# Side-chain replacements in a minibinder against a PTS EIIA domain

The binder covered a target surface where strands bearing methionine, leucine and histidine adjoined loops and short helices carrying phenylalanine, valine and acidic residues. The target was a PTS EIIA type-1 domain-containing protein from unclassified Candidatus Epulonipiscium. All structures, and all judgments of whether binding rose, fell or held, were computed rather than measured.

Target sequence: MFFKKKNIYAVANGTVIDITTVNDPVFSSKALGDGVAVIPADGKVSAPMEGEITMLFPTNHAFSVINKDGIEVLVHIGIDTVQLEGKGFKAVAQVGDKVKPGTPVIEVDLDVLKAENIDTTILMIVSDVNGKEIKTLATTAGQKAVSGKTEVISY

Starting binder sequence: MDIEEVVDELLENPENVNEVFEYALEEFDEEELEELAERIEERIEENIDEMAKDPKAVIRIERIYFAFRRSGNRELADMMMEALQELKEKREQ

This is the structural model for those sequences.
């Protein structure tokens, strides 16, 4: 007897990788929670699941969504990108917005980040599991990510 | 460590944030954690001119924000978000 899984989707087009391979010890050690990473192919960053935006950094480089099951996902765009002070980031959504997988949230100018020599890897961290058991679906070989469609975390 | 020593470590040694914060979670009760967040915020306000000029200051505050979030201390994490907003506004003056 199989119960239907619930899924959390890639927030950007690109390549899904194992979060433990990210070049930042806080993220790679899962100190902030288990998750996956996405190496982005373009700068369109979207919501990972149906829910509500509950946090958006004033520098527009990170946001969180909580769903009806109480699962919270943190999306952090790039490594140490808070130091850019919003350069290259544009929010197209706001706290309180209702979203679905693939709803646009942040537009990132990847050329700006690359010119600043910034690692653009996007972190998808389950920052509140609300008592659920989650499973990351990333593989060591990496897999193609399609924003709002590729399943990357299940519970 | 006491609260002031934890504040010093969190704001001066960003590479140790997880270790220092786990110490605080283990040793401090709920009221002491609230005092910790308030003291961090006060320290940022007291040094806002210098911190607004330091590009690494926002990295330190972000790491503290995430530490509070991970431990379930959402209100205390929101205080760190307010500090980031204040730094952004100060830099724009």
């Amino acid at each position: 007897m199989f119960f239907k899984k619930k899924n959390i989707y890639a927030v950007a087009n690109g390549t899904v990788i194992d979060i433990t391979t990210v070049n930042d010890p806080v993220f790679s050690s899962k100190a902030l929670g288990d998750g996956v990473a996405v190496i982005p192919a373009d700068g369109k960053v979207s919501a990972p699941m149906e829910g509500e935006i509950t946090m958006l950094f004033p520098t527009n480089h990170a946001f969180s969504v909580i769903n009806k099951d109480g699962i919270e996902v943190l999306v952090h765009i790039g490594i140490d990108t808070v130091q850019l002070e919003g350069k290259g980031f544009k929010a197209v959504a706001q706290v309180g917005d209702k979203v679905k997988p693939g709803t646009p949230v942040i537009e990132v100018d990847l050329d700006v980040l690359k010119a600043e020599n910034i690692d653009t890897t996007i972190l998808m961290i389950v920052s509140d599991v609300n008592g659920k058991e989650i499973k990351t679906l990333a593989t060591t070989a990496g897999q193609k990510a399609v924003s709002g469609k590729t399943e990357v975390i299940s519970y | 460590m006491d609260i002031e020593e934890v504040v010093d470590e969190l704001l001066e040694n960003p590479e140790n944030v997880n270790e220092v914060f786990e110490y605080a979670l283990e040793e401090f009760d709920e009221e002491e954690l609230e005092e910790l967040a308030e003291r961090i915020e006060e320290r940022i306000e007291e040094n806002i001119d210098e911190m607004a000029k330091d590009p690494k200051a926002v990295i330190r505050i972000e790491r503290i924000y995430f530490a509070f979030r991970r431990s379930g201390n959402r209100e205390l994490a929101d205080m760190m978000m307010e500090a980031l907003q204040e730094l952004k506004e100060k830099r724009e003056q």

The 93-residue binder engaged the target mainly through helices 4 and 5. Each mutant was built from, and compared with, the best design up to that point, called the parent sequence. Replacements always refer to the binder.

## 1. F66A

F66, on helix 4, lay against target L32, F57, L74 and H76. The F66A mutant showed far poorer predicted binding and was discarded. It could not be placed on the target with confidence, suggesting that alanine left this largely hydrophobic patch unfilled.

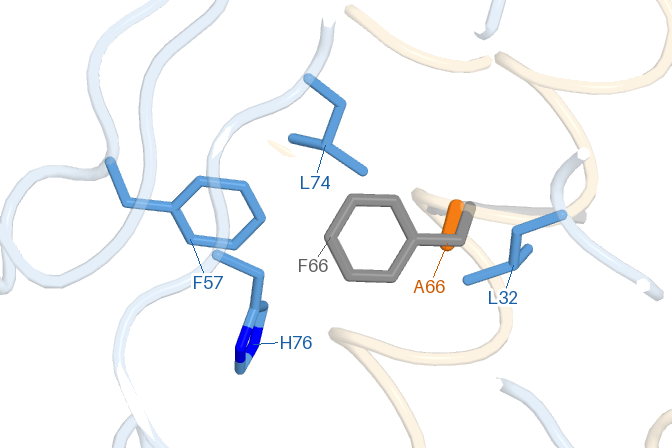
F66A is overlaid on the parent pose beside target L32, F57, L74 and H76, with the old side chain gray, the new one orange and target residues blue. Throughout, dashed lines are the polar contacts of just the one model drawn; the text counts only contacts that most of the models share.

## 2. R39L+R70K+L84A

R39, on helix 3, had no lasting target contact. R70, on helix 4, touched target L32 and hydrogen-bonded to the A31 backbone, while L84, on helix 5, met target F57. With these replacements, the design ended up a stronger predicted binder and became the parent sequence. K70 and A84 kept the same partners, and L39 stayed off the interface. Binder R63 and R69 reached target D24 and M55, respectively, but other contacts lapsed, leaving no clear explanation.

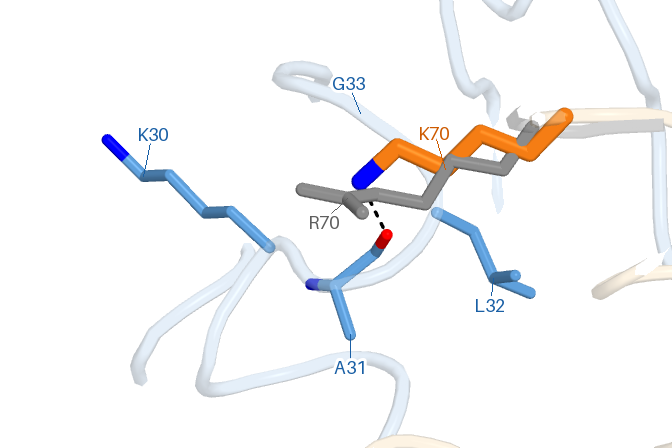
R70K is shown with target K30, A31, L32 and G33.

## 3. I59T

I59, on helix 4, rested against target D80, V82 and Q83. For I59T, the computed verdict was unfavorable, and the parent was kept. Threonine hydrogen-bonded to target Q83 but gave up the packing, so a polar bond apparently did not compensate for lost nonpolar bulk.

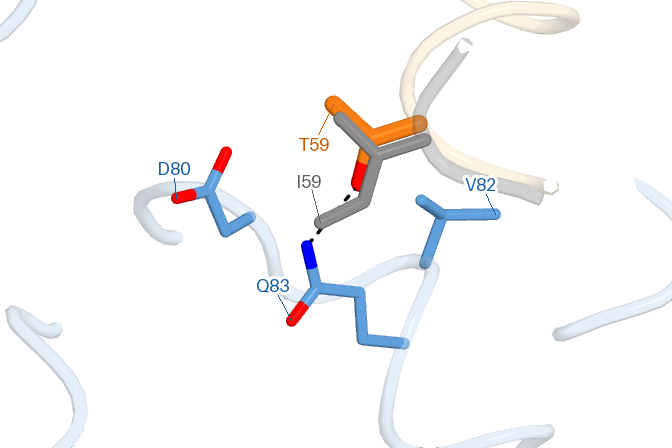
I59T is shown with target D80, V82 and Q83.

## 4. K56P+R69K+Q85N

On helix 4, K56 grazed target Q83, and R69 touched target M55 while forming a salt bridge with E72. Q85, on helix 5, met target P58. Following these replacements, predicted binding was reduced, and none was retained. P56 made no lasting contact, N85 still met target P58, and K69 kept the bridge but lost M55. Binder R74 also lost its bridge to target E72. These losses, or backbone restriction by proline, may have contributed.

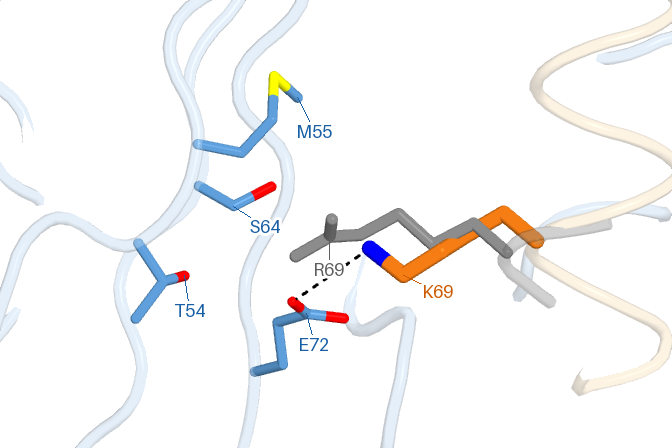
R69K is shown with target T54, M55, S64 and E72.

## 5. K56L+R63H

K56 lay at the fringe by target Q83, and R63, on helix 4, formed salt bridges with target D24 and D80. With both replaced, recognition was predicted to deteriorate, so the parent stood. L56 had no stable partner, and H63 touched target V26 but bridged neither aspartate. Shorter and usually neutral, histidine probably suited this acidic edge less well.

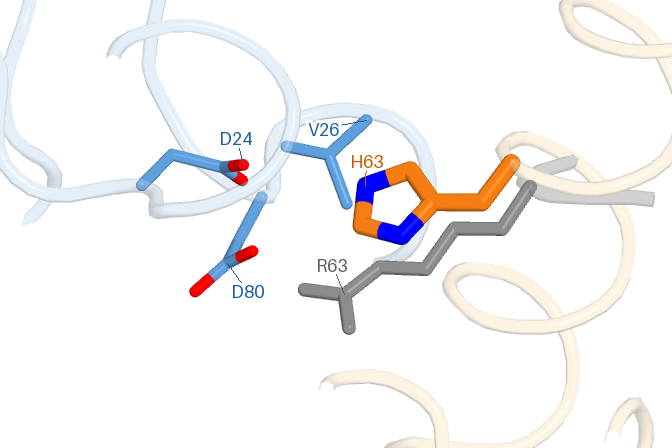
R63H is shown with target D24, V26 and D80.

## 6. I59V+I64L

I59 contacted target D80, V82 and Q83, whereas I64, also on helix 4, had no regular partner on the target. This mutant showed poorer predicted binding and was set aside. V59 no longer reached target Q83, and binder R74 lost its bridge to target E72. Valine may have been too small, although L64, still off the interface, could have disturbed the binder's own packing.

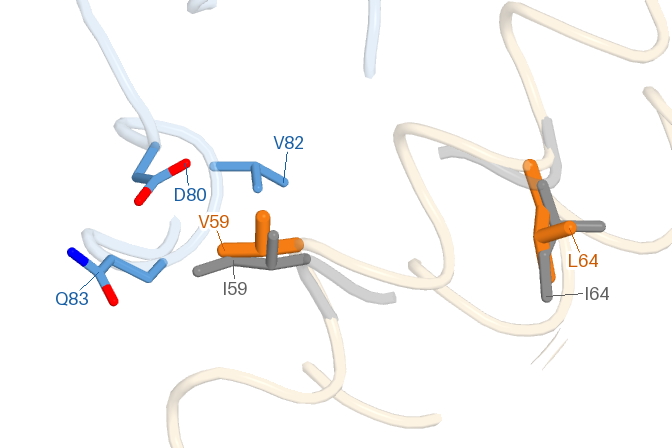
I59V+I64L is shown with target D80, V82 and Q83.

## 7. R69N+R74I+A84L

R69 and helix 5 residue R74 both formed salt bridges with target E72. R69 also touched target M55, and A84 met target F57. These replacements left a weaker predicted binder and were dropped. N69 only brushed target E72, I74 had no lasting contact, and L84 still met target F57. Losing both bridges with little in their place probably outweighed the contacts regained by binder F66 and K88.

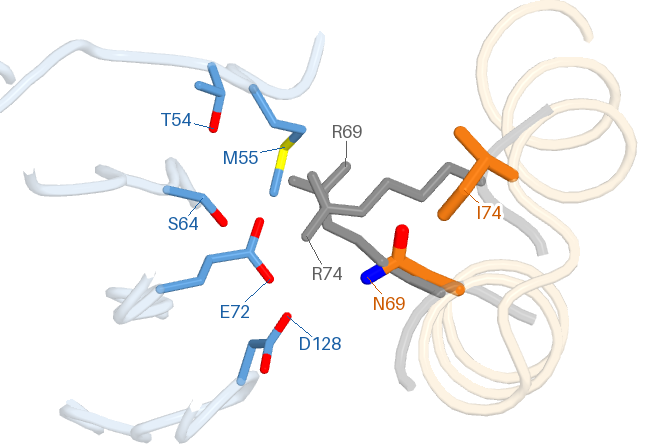
R69N+R74I is shown with target T54, M55, S64, E72 and D128.

## 8. N16K+N18Y+V58A

Loop residue N16 was off the interface, N18 on helix 2 skimmed target V26 and A31, and V58 on helix 4 touched target V82 and Q83. The computed verdict was favorable, and this mutant became the parent sequence. Y18 settled against target V26 and L32, A58 retained only V82, and K16 found no partner. Aromatic cover of those hydrophobic residues plausibly helped, though it was not tested alone.

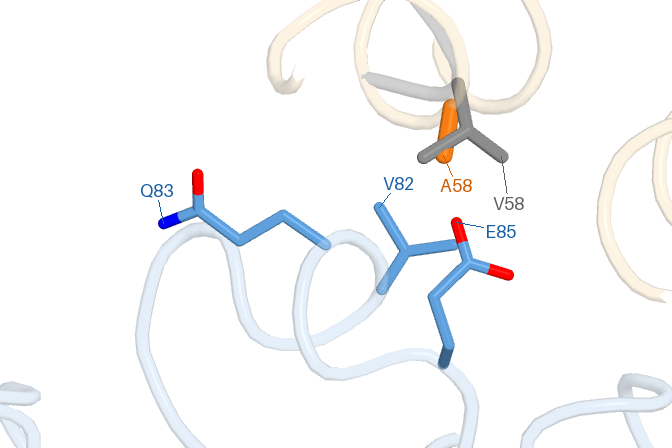
V58A is shown with target V82, Q83 and E85.

## 9. E62D

E62, on helix 4, hydrogen-bonded to target H61 and H76 and lay against F57 and V82. Following E62D, predicted binding was sharply reduced, and glutamate was kept. Aspartate held target H61 and V82 but lost H76 and F57. With charge conserved, the likely cause was a side chain too short to reach both histidines.

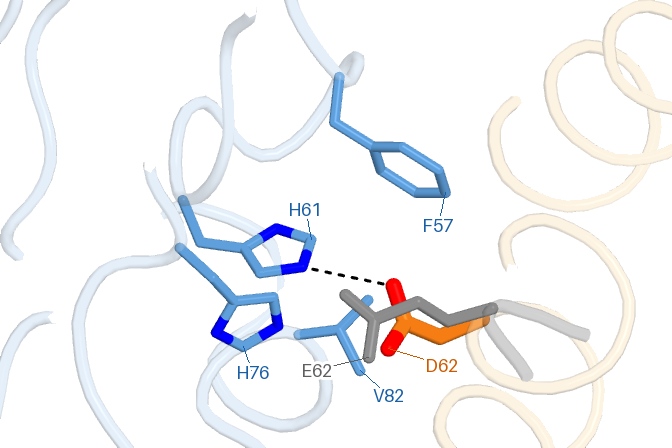
E62D is shown with target F57, H61, H76 and V82.

## 10. I59T+F66L

I59 lay against target D80, V82 and Q83, and F66 against target L32, L74 and H76. Recognition by this mutant was expected to deteriorate, and the parent remained. T59 engaged only target Q83, including by a hydrogen bond, and L66 touched only target L32. Both smaller side chains covered less surface, and either could have contributed.

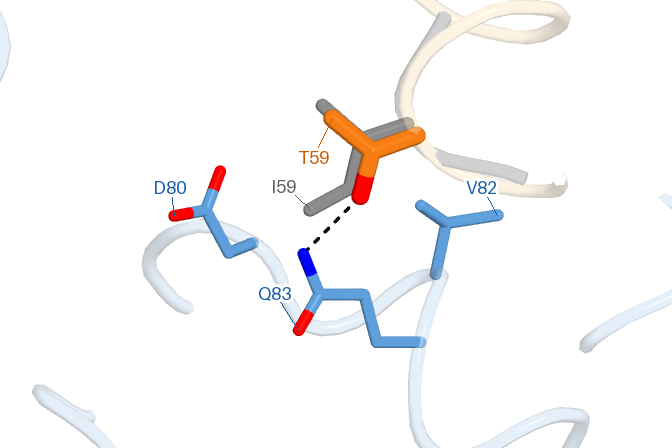
I59T is shown with target D80, V82 and Q83.

## 11. A58D+E62D+F66W

A58 touched target V82, E62 bonded to target H61 and H76, and F66 covered target L32, L74 and H76. The mutant showed far poorer predicted binding and was discarded. D58 brought negative charge near target E85, D62 bonded to neither histidine, and W66 exchanged target H76 for F57. E62D alone had caused a large predicted loss, so tryptophan's own effect remained uncertain.

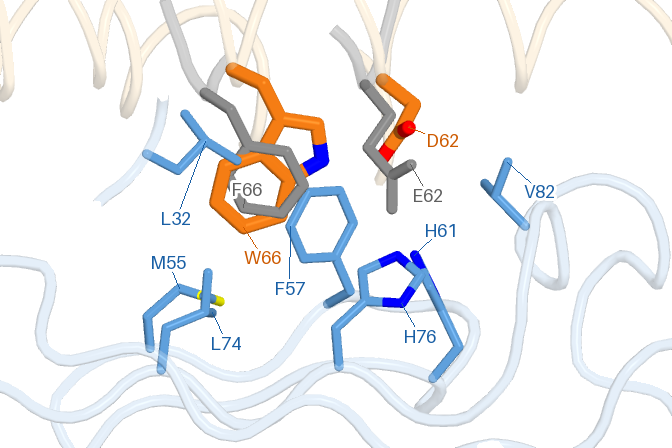
E62D+F66W is shown with target L32, M55, F57, H61, L74, H76 and V82.

## 12. I59D+R69A+K70R

I59 adjoined target D80, V82 and Q83, R69 bridged to target E72, and K70 touched target L32. With these replacements, the design ended up a much weaker predicted binder and was not pursued. D59 placed a like charge beside target D80, and A69 lost hold of the target, while R70 regained the hydrogen bond to the target A31 backbone. Repulsion and the vacated site at binder position 69 probably dominated.

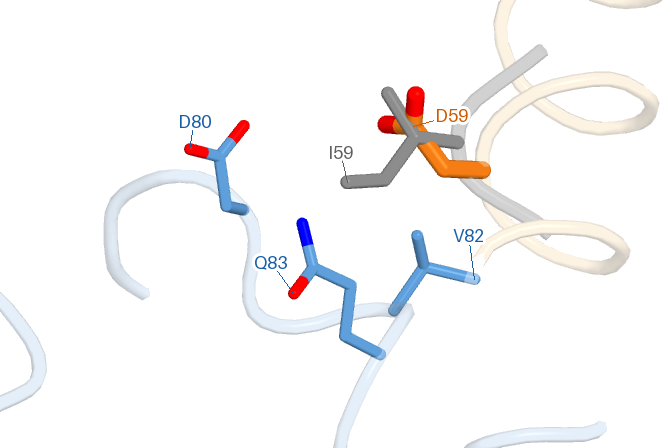
I59D is shown with target D80, V82 and Q83.

## 13. A84L+K88F

On helix 5, A84 met target F57 and K88 met target T59. The computed verdict on this pair was favorable, making it the parent sequence. L84 spanned target F57 and V82, and F88 lay against target T59 and E85. The larger nonpolar side chains probably buried more surface, despite some contacts lost elsewhere. Neither was tested alone, and A84L had also appeared in mutant 7, with its weaker predicted binding.

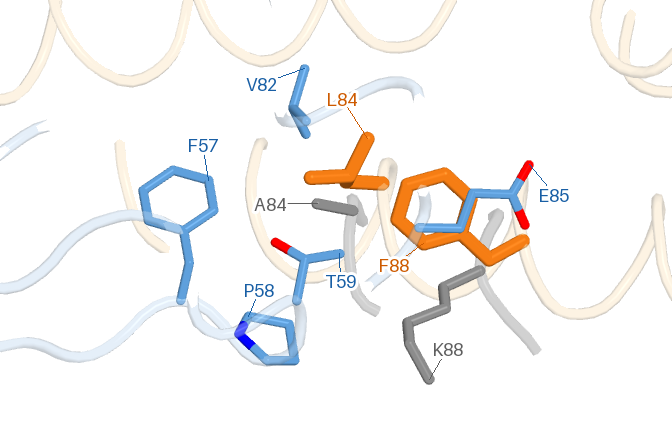
A84L+K88F is shown with target F57, P58, T59, V82 and E85.

## 14. R69W

R69 touched target M55 and formed a salt bridge with E72. Following R69W, predicted binding was enhanced, and the replacement was carried forward. Tryptophan spread across target M55, S64, E72, L74 and S127. Broad coverage of these strands apparently outweighed the lost salt bridge, an exchange that the smaller lysine, asparagine and alanine had not offered.

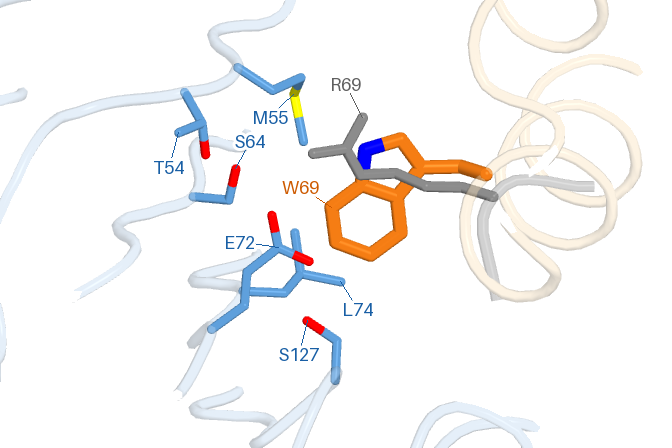
R69W is shown with target T54, M55, S64, E72, L74 and S127.

## 15. A58G+Y65D+F88H

A58 touched target V82, Y65 on helix 4 met target F57, and F88 lay against target T59 and E85. With all three replaced, recognition was predicted to deteriorate, and the parent was retained. G58 scarcely reached target V82, D65 put a charge against target F57, and H88 hydrogen-bonded to target E85 but lost T59. Reduced nonpolar contact and glycine's low helix propensity were plausible causes.

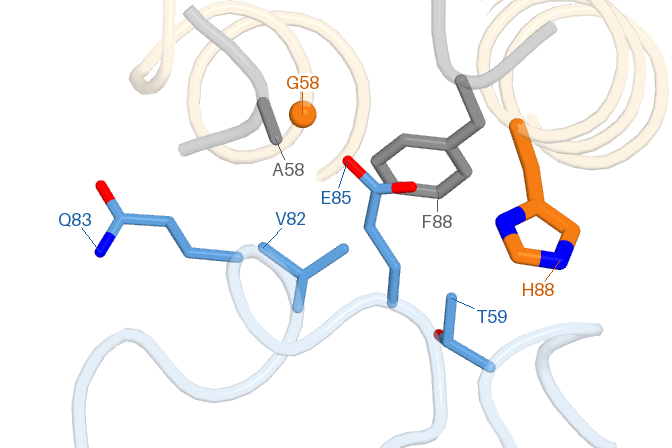
A58G+F88H is shown with target T59, V82, Q83 and E85.

## Final design and target preferences

Mutant 14 was the best design, with a confidently modelled interface and far better predicted binding than the start. It carried N16K+N18Y+R39L+V58A+R69W+R70K+K88F, with position 84 restored to leucine.

Final binder sequence: MDIEEVVDELLENPEKVYEVFEYALEEFDEEELEELAELIEERIEENIDEMAKDPKAAIRIERIYFAFWKSGNRELADMMMEALQELFEKREQ

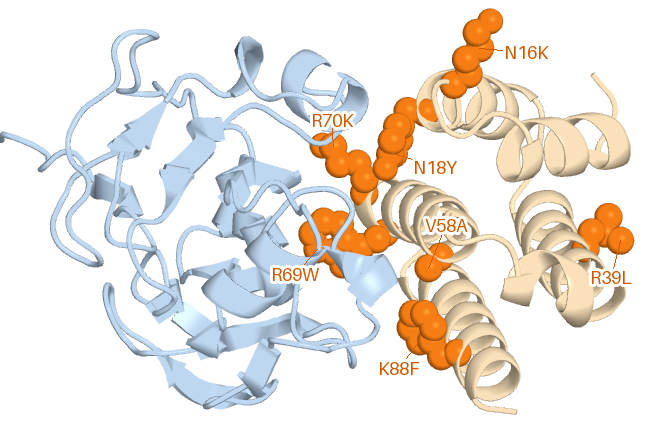
The final complex is shown with the target pale blue, the binder pale orange and side chains differing from the start as orange spheres.

The predictions favored an interface centered on helix 4, and single replacements gave the clearest evidence. Binder position 66 called for phenylalanine over target L32, F57, L74 and H76, and position 62 for glutamate reaching target H61 and H76. Isoleucine suited position 59 beside target D80 and Q83, and tryptophan suited position 69 over the strands around target M55.

Combined replacements more tentatively favored nonpolar bulk at binder positions 18, 65, 84 and 88, and arginines at 63 and 74 facing the target's acidic edges. The predictions argued against shortening binder residues 59, 62 or 66, trading nonpolar packing for an isolated hydrogen bond, and placing acidic side chains beside target D80 or E85.